Biochemist: A tryptophan sits in a strand at the binding site of our target, CST complex subunit STN1 from Orbiliaceae.

The target sequence: MDTPRRRDVNKSPTYKSWMKLYICDITASLVSLSLSFASESTYFLNGHPVRWISIVGTVTSIDEHEKKISFSIDDGSGQCINAVAWRDSMTGKDMPRLHSTVKARGELELYHDAWQLKLISLELDVSLEAQVKFWDEANENHARLAKTNARKRSKHTV

The starting 75-residue minibinder: MELRVPLRRGESAEVRFDPPGGPPYRLRVTGPALAGQTIRAETPGDPEDLVIEVRPDPDDPDTSILVIRREPARR

This is the structural model for those sequences.
């Protein structure tokens, strides 16, 4: 049963869209809220609920396991994040090369006290023009969601 | 920023905040709260603290209100 308290989160633009973020914003500012009557945790950036994020960065490690593949991504913000995918979801897709620039989209998860990205899509060999466009949009999001401005525009009942 | 979470009898919440460079913070609350409590989570280098507060709902003894907000750092 969806509760009335979840309705404000589900309608939030930050919850319904791909949020272009720096990795440091994820690791430094997110709050995880887990509720006994909900099946999943909700994550908040300065009071804004977030779910789907997009990042652009360099692949610094690739770890292949029996069922999963993990990529460490460094966007230059001072922090790295692991992007994780099931191997069968990668069937027929090109693997990223170590030290190449990728755009990763996925659902944010706090797993064993570490943030990770449950990978939904991966764009390889991102052009310089696409990188600049991404960083312009990420800077806009950072400014819009800054704690001072967010205080006046994000009040949610969960 | 302010998040408000009503917790009815038997409902629980866990708030986790694990900033780099600071200690992890976790608060677990099960409704109803009989008395208010507040935890202030500090992040090194951050001008704001995360404040996690729970208190009973004055209009409903079976409900607690969990509030998560940011406040200017006291330090």

How do they meet?

Structural biologist: All structures and outcomes here are computed, not measured. The binder's second strand pairs with the target's, backbone to backbone, at S32, S34 and S36. Its first strand lies against target L35 and F44. The starting design is our initial baseline.

Biochemist: Is the binder mutation E11→Q likely to harm binding?

Structural biologist: No, it is predicted to be neutral. Both side chains rest against target F37, so the charge seems dispensable. A salt bridge from binder D46 to target K147 also disappears. We keep E11.

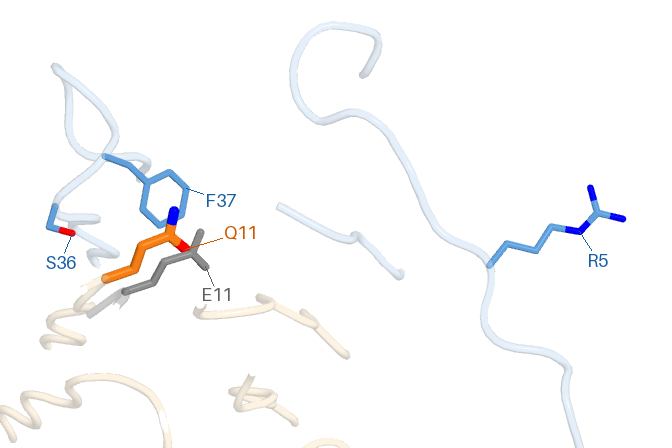
E11→Q near target R5, S36 and F37, with the old side chain gray, the new orange and the target blue. Throughout, dashed lines are the polar contacts of just the one model drawn; the text goes by what most predictions agree on, which may be fewer bonds.

Biochemist: Consider L3→Q. Does it raise, lower or preserve binding?

Structural biologist: It sharply lowers predicted binding, leaving no reliable placement for the binder. Leucine nestles against target F44 and G47, and a polar amide probably suits that greasy patch poorly.

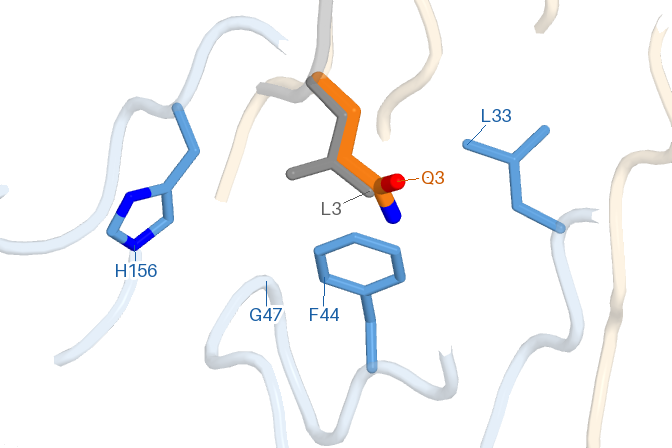
L3→Q overlaid on the earlier pose, near target L33, F44 and G47.

Biochemist: Explain what E2→Y, L7→Q, R8→Y and E14→D do together.

Structural biologist: They badly impair modelled binding, and the docking becomes uncertain. In the baseline, E2 forms a salt bridge with target K155, L7 grazes L35 and F37, R8 sits near the like-charged R5, and E14 pairs with the backbone of S34. No single mutation can be blamed.

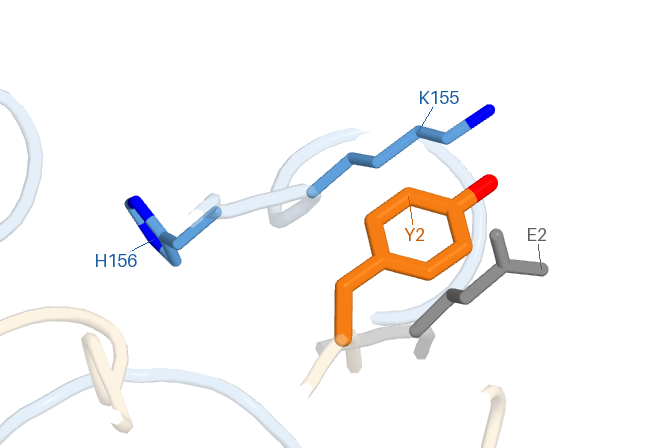
E2→Y overlaid on the earlier pose, near target K155 and H156.

Biochemist: What does D46→W do to the strength of the complex?

Structural biologist: It is expected to weaken it greatly, with no dependable pose. Tryptophan cannot form the salt bridge to target K147, but E11→Q loses that harmlessly, so its bulk in this loop is the likelier problem.

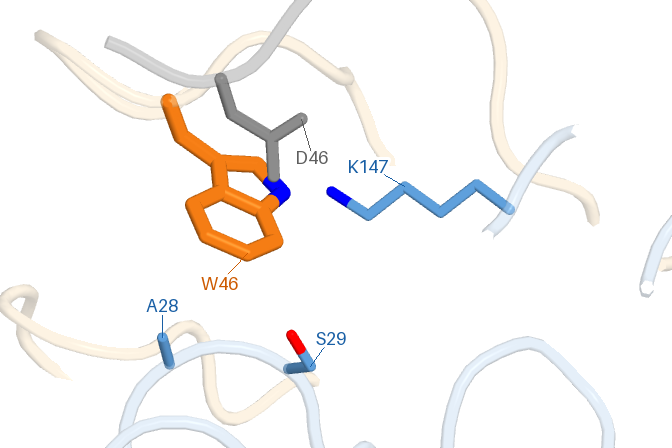
D46→W overlaid on the earlier pose, near target A28, S29 and K147.

Biochemist: Would the L3→I variant bind more weakly than the baseline, or more strongly?

Structural biologist: More strongly, the prediction says. Isoleucine keeps the contact with target F44, though not G47. It stays hydrophobic, unlike glutamine, and its branched shape favors strands, which may explain the gain. This becomes the baseline.

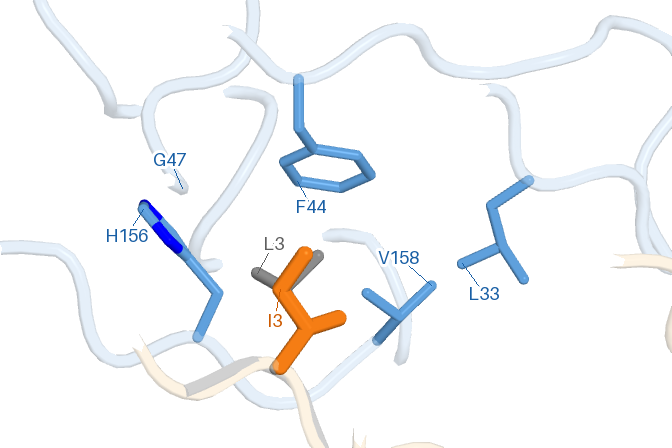
L3→I near target L33, F44 and G47.

Biochemist: Is E71→I likely to be harmful?

Structural biologist: Yes, very harmful in the prediction. Neither side chain holds a lasting target contact, yet binder E2 and R4 lose backbone hydrogen bonds to the target's tail, at H156 and V158. The effect seems indirect, and its cause is unclear.

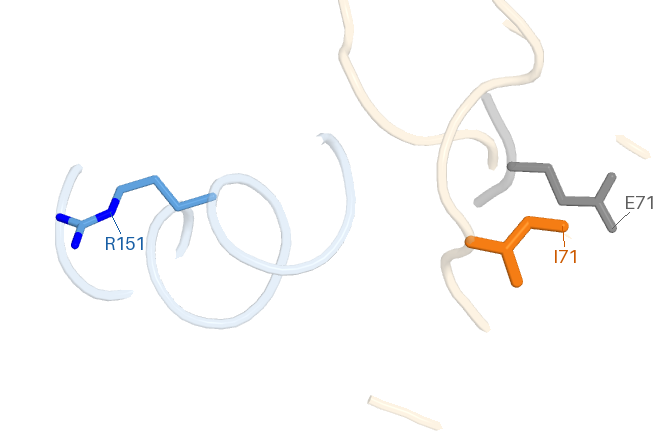
E71→I near target R151.

Biochemist: Take R4→N, E11→T, D18→Y and E71→L together. Do they raise, lower or preserve binding?

Structural biologist: Predicted binding falls steeply, and no convincing pose emerges. In this baseline, R4 bonds to the target's tail, E11 meets target R5 and F37, and D18 brushes T27 and A28. Position 71 again turns hydrophobic, a possible but unproven culprit.

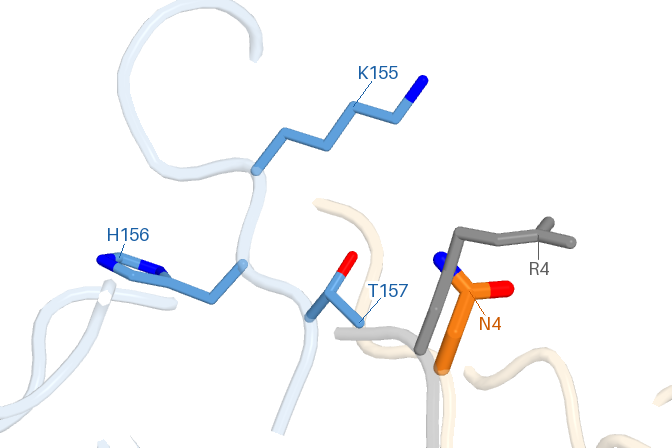
R4→N overlaid on the earlier pose, near target K155, H156 and T157.

Biochemist: Explain what A13→R does to binding.

Structural biologist: It severely impairs computed binding, leaving the placement unresolved. Alanine sits within the paired strand, just skimming target L33, S34 and L35. A long, charged side chain probably cannot fit there.

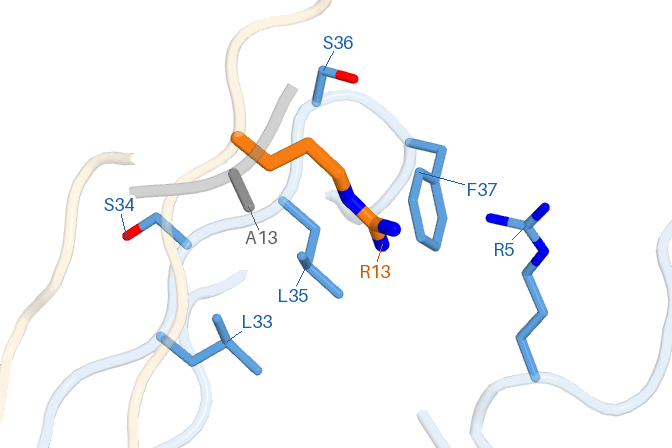
A13→R overlaid on the earlier pose, near target L33, S34 and L35.

Biochemist: What does D18→V do to the strength of the complex?

Structural biologist: It is predicted to strengthen it. The loop aspartate only grazes target T27 and A28, whereas valine settles against L110 and D113. A nonpolar group plausibly suits the leucine and avoids putting negative charge near D113. Binder I3 also reaches target G47. V18 joins I3 in the baseline.

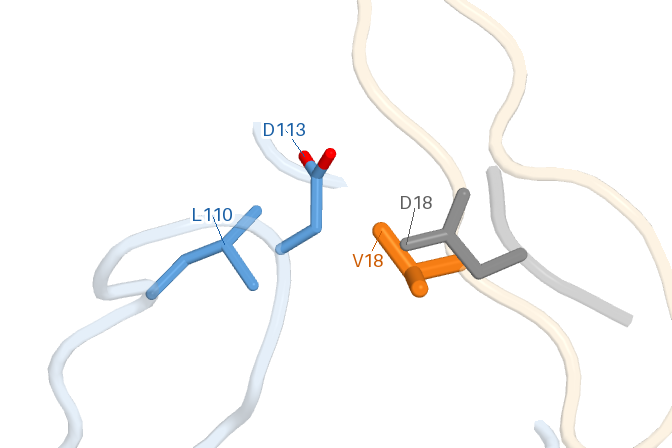
D18→V near target L110 and D113.

Biochemist: Would a variant with V5→I, P6→E, R16→E and L27→Q bind more weakly or more strongly?

Structural biologist: Far more weakly, most likely, and the modelled pose shifts. I5 still meets target L35, E6 gains a salt bridge to R5, and position 27 stays off the interface. R16→E replaces a salt bridge to target D113 with like charges, a plausible cause that this step cannot isolate.

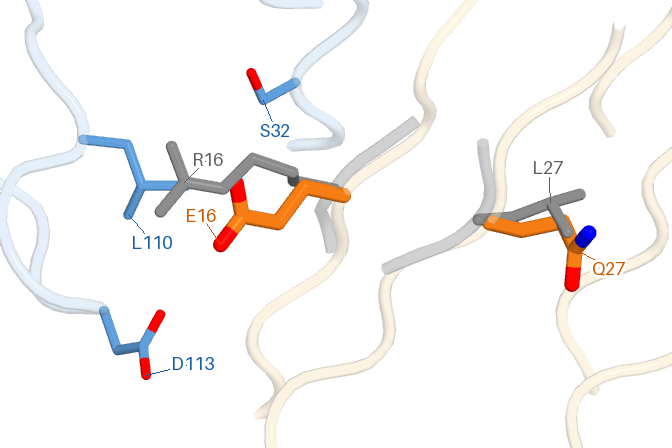
R16→E and L27→Q, with target S32, L110 and D113.

Biochemist: Are V5→F, E14→D, P20→E and R26→Q together likely to be harmful?

Structural biologist: Yes, severely so in the model, and the binder docks differently. Positions 5, 14 and 20 lose their respective contacts with target L35, S34 and the helix at T27 and A28. Position 26 trades its salt bridge with target D113 for contacts at D75 and G76. Which mutation drives the move is unknown.

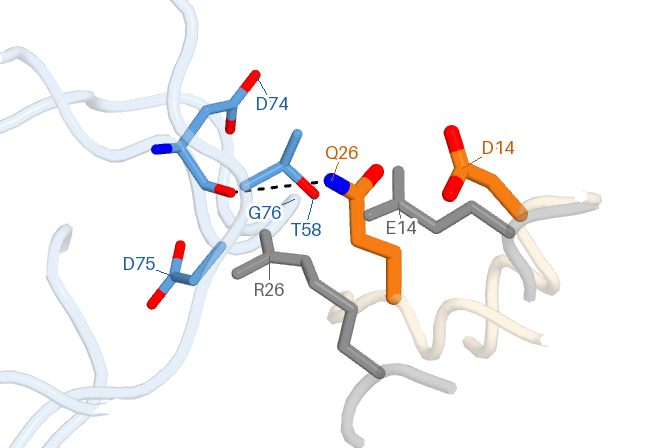
R26→Q and E14→D, with the old binder overlaid on the new pose, near target D74, D75 and G76.

Biochemist: Consider R4→L, P20→Q, D46→Y and L50→F. What happens to binding?

Structural biologist: It drops heavily in the prediction, without a trustworthy pose. The original residues meet target H156, the helix, K147 and V31, respectively. Larger rings at 46 and 50 might crowd the interface, but the effects cannot be separated.

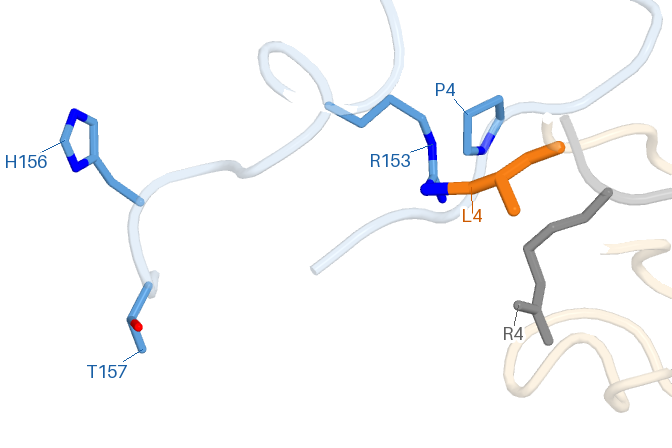
R4→L near target R153, H156 and T157.

Biochemist: Explain what F17→Y, Q37→G, T43→M and G45→N do together.

Structural biologist: They enhance predicted binding. Where phenylalanine only skims the target, tyrosine leans on A28 and hydrogen-bonds to its backbone, presumably through the added hydroxyl. M43 newly reaches target S29, while positions 37 and 45 make no lasting contact. Binder P44 now touches target A28 and R70 bonds to N46, while contacts with K147 vanish. The credit belongs to the group, and all four enter the baseline.

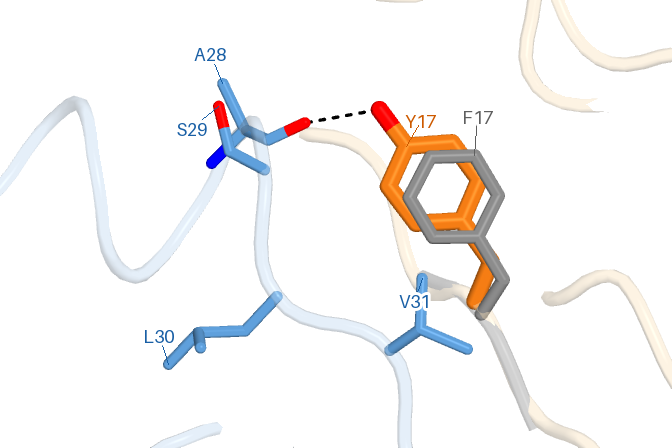
F17→Y near target A28, S29, L30 and V31.

Biochemist: What does Y25→F do to the strength of the complex?

Structural biologist: It is expected to weaken it. Neither ring has a steady hold on the target, but binder P44 leaves target A28 and I68 leaves V31. The hydroxyl may support the binder's own structure.

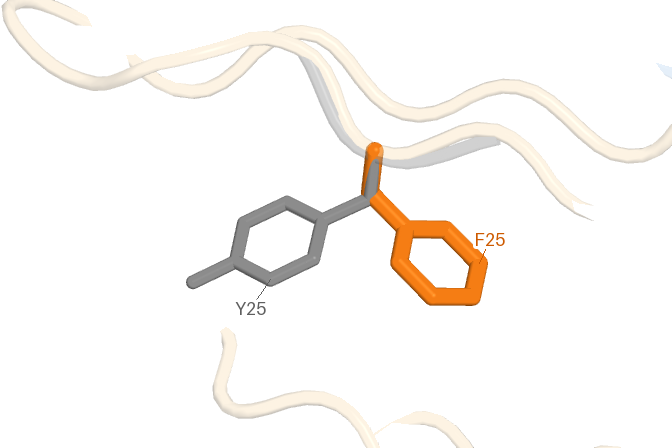
Y25→F, with no target residue close enough to draw.

Biochemist: Would P44→I bind more weakly than the baseline, or more strongly?

Structural biologist: Much more weakly, by prediction. Isoleucine loses proline's contact with target A28, and the pose shifts, moving binder I3 from target F44 and G47 to V31. Proline's rigidity may hold this loop in shape.

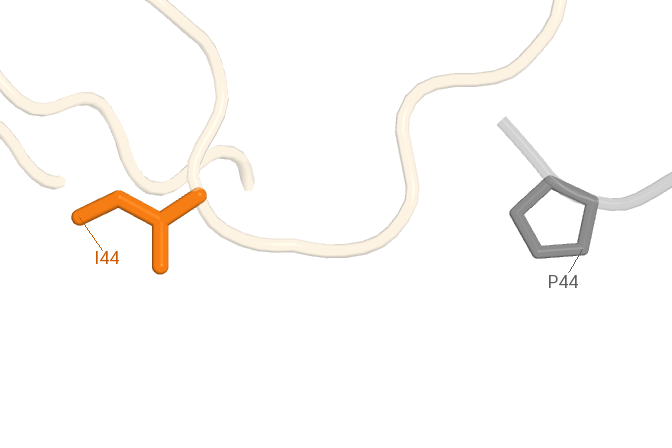
P44→I, with the old binder overlaid on the new pose and no target residue close enough to draw.

Biochemist: Is A41→V likely to be harmful?

Structural biologist: No, it is computed to be neutral, so we keep A41. Neither residue engages the target, though the binder's first residues gain contacts with target S154. The same P44 and I68 contacts vanish as with Y25→F, so their loss alone hardly explains that result.

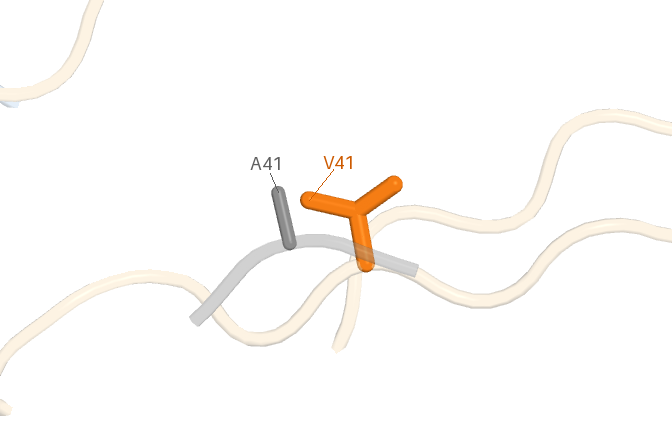
A41→V, with no target residue close enough to draw.

Biochemist: Consider R8→W, S12→Y, V18→S and R70→E. Do they raise, lower or preserve binding?

Structural biologist: They greatly lower predicted binding, and the binder finds no secure position. In the baseline, R8 lies near target R5, S12 hydrogen-bonds to S36, V18 covers L110 and D113, and R70 bonds to N46. Any of these changes could contribute.

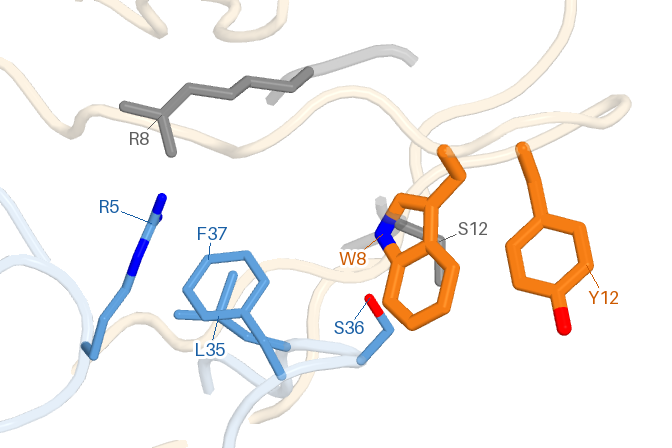
S12→Y and R8→W overlaid on the earlier pose, near target R5, L35, S36 and F37.

Biochemist: Which design comes out best?

Structural biologist: The one carrying L3→I, F17→Y, D18→V, Q37→G, T43→M and G45→N. It is predicted to bind far better than the start, with a confidently modelled interface.

Its sequence: MEIRVPLRRGESAEVRYVPPGGPPYRLRVTGPALAGGTIRAEMPNDPEDLVIEVRPDPDDPDTSILVIRREPARR

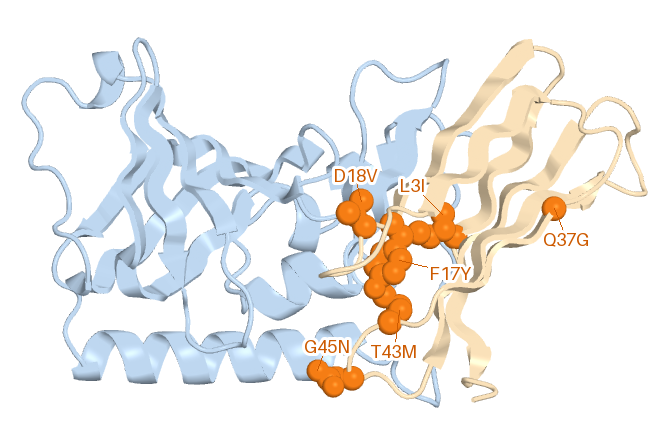
The final complex, with the target pale blue, the binder pale orange and side chains changed from the start as orange spheres.

Biochemist: So what does this target want from a binder?

Structural biologist: The predictions favor a strand that pairs with target S32, S34 and S36 through binder positions 16, 14 and 12, with a small side chain at 13. They favor branched hydrophobic residues at binder position 3, against target F44, and at 18, against L110. The best design also keeps V5 on target L35, L50 on V31, and arginines at 16 and 26 beside D113. Binder Y17, P20, M43 and P44 cover the target's helix, although these contacts, apart from P44, are never tested alone.

The predictions disfavor glutamine at binder position 3, arginine at 13 and tryptophan at 46, and negative charge near target D113 looks risky. They also favor keeping binder P44, Y25 and E71, even though the last two have no steady contact with the target.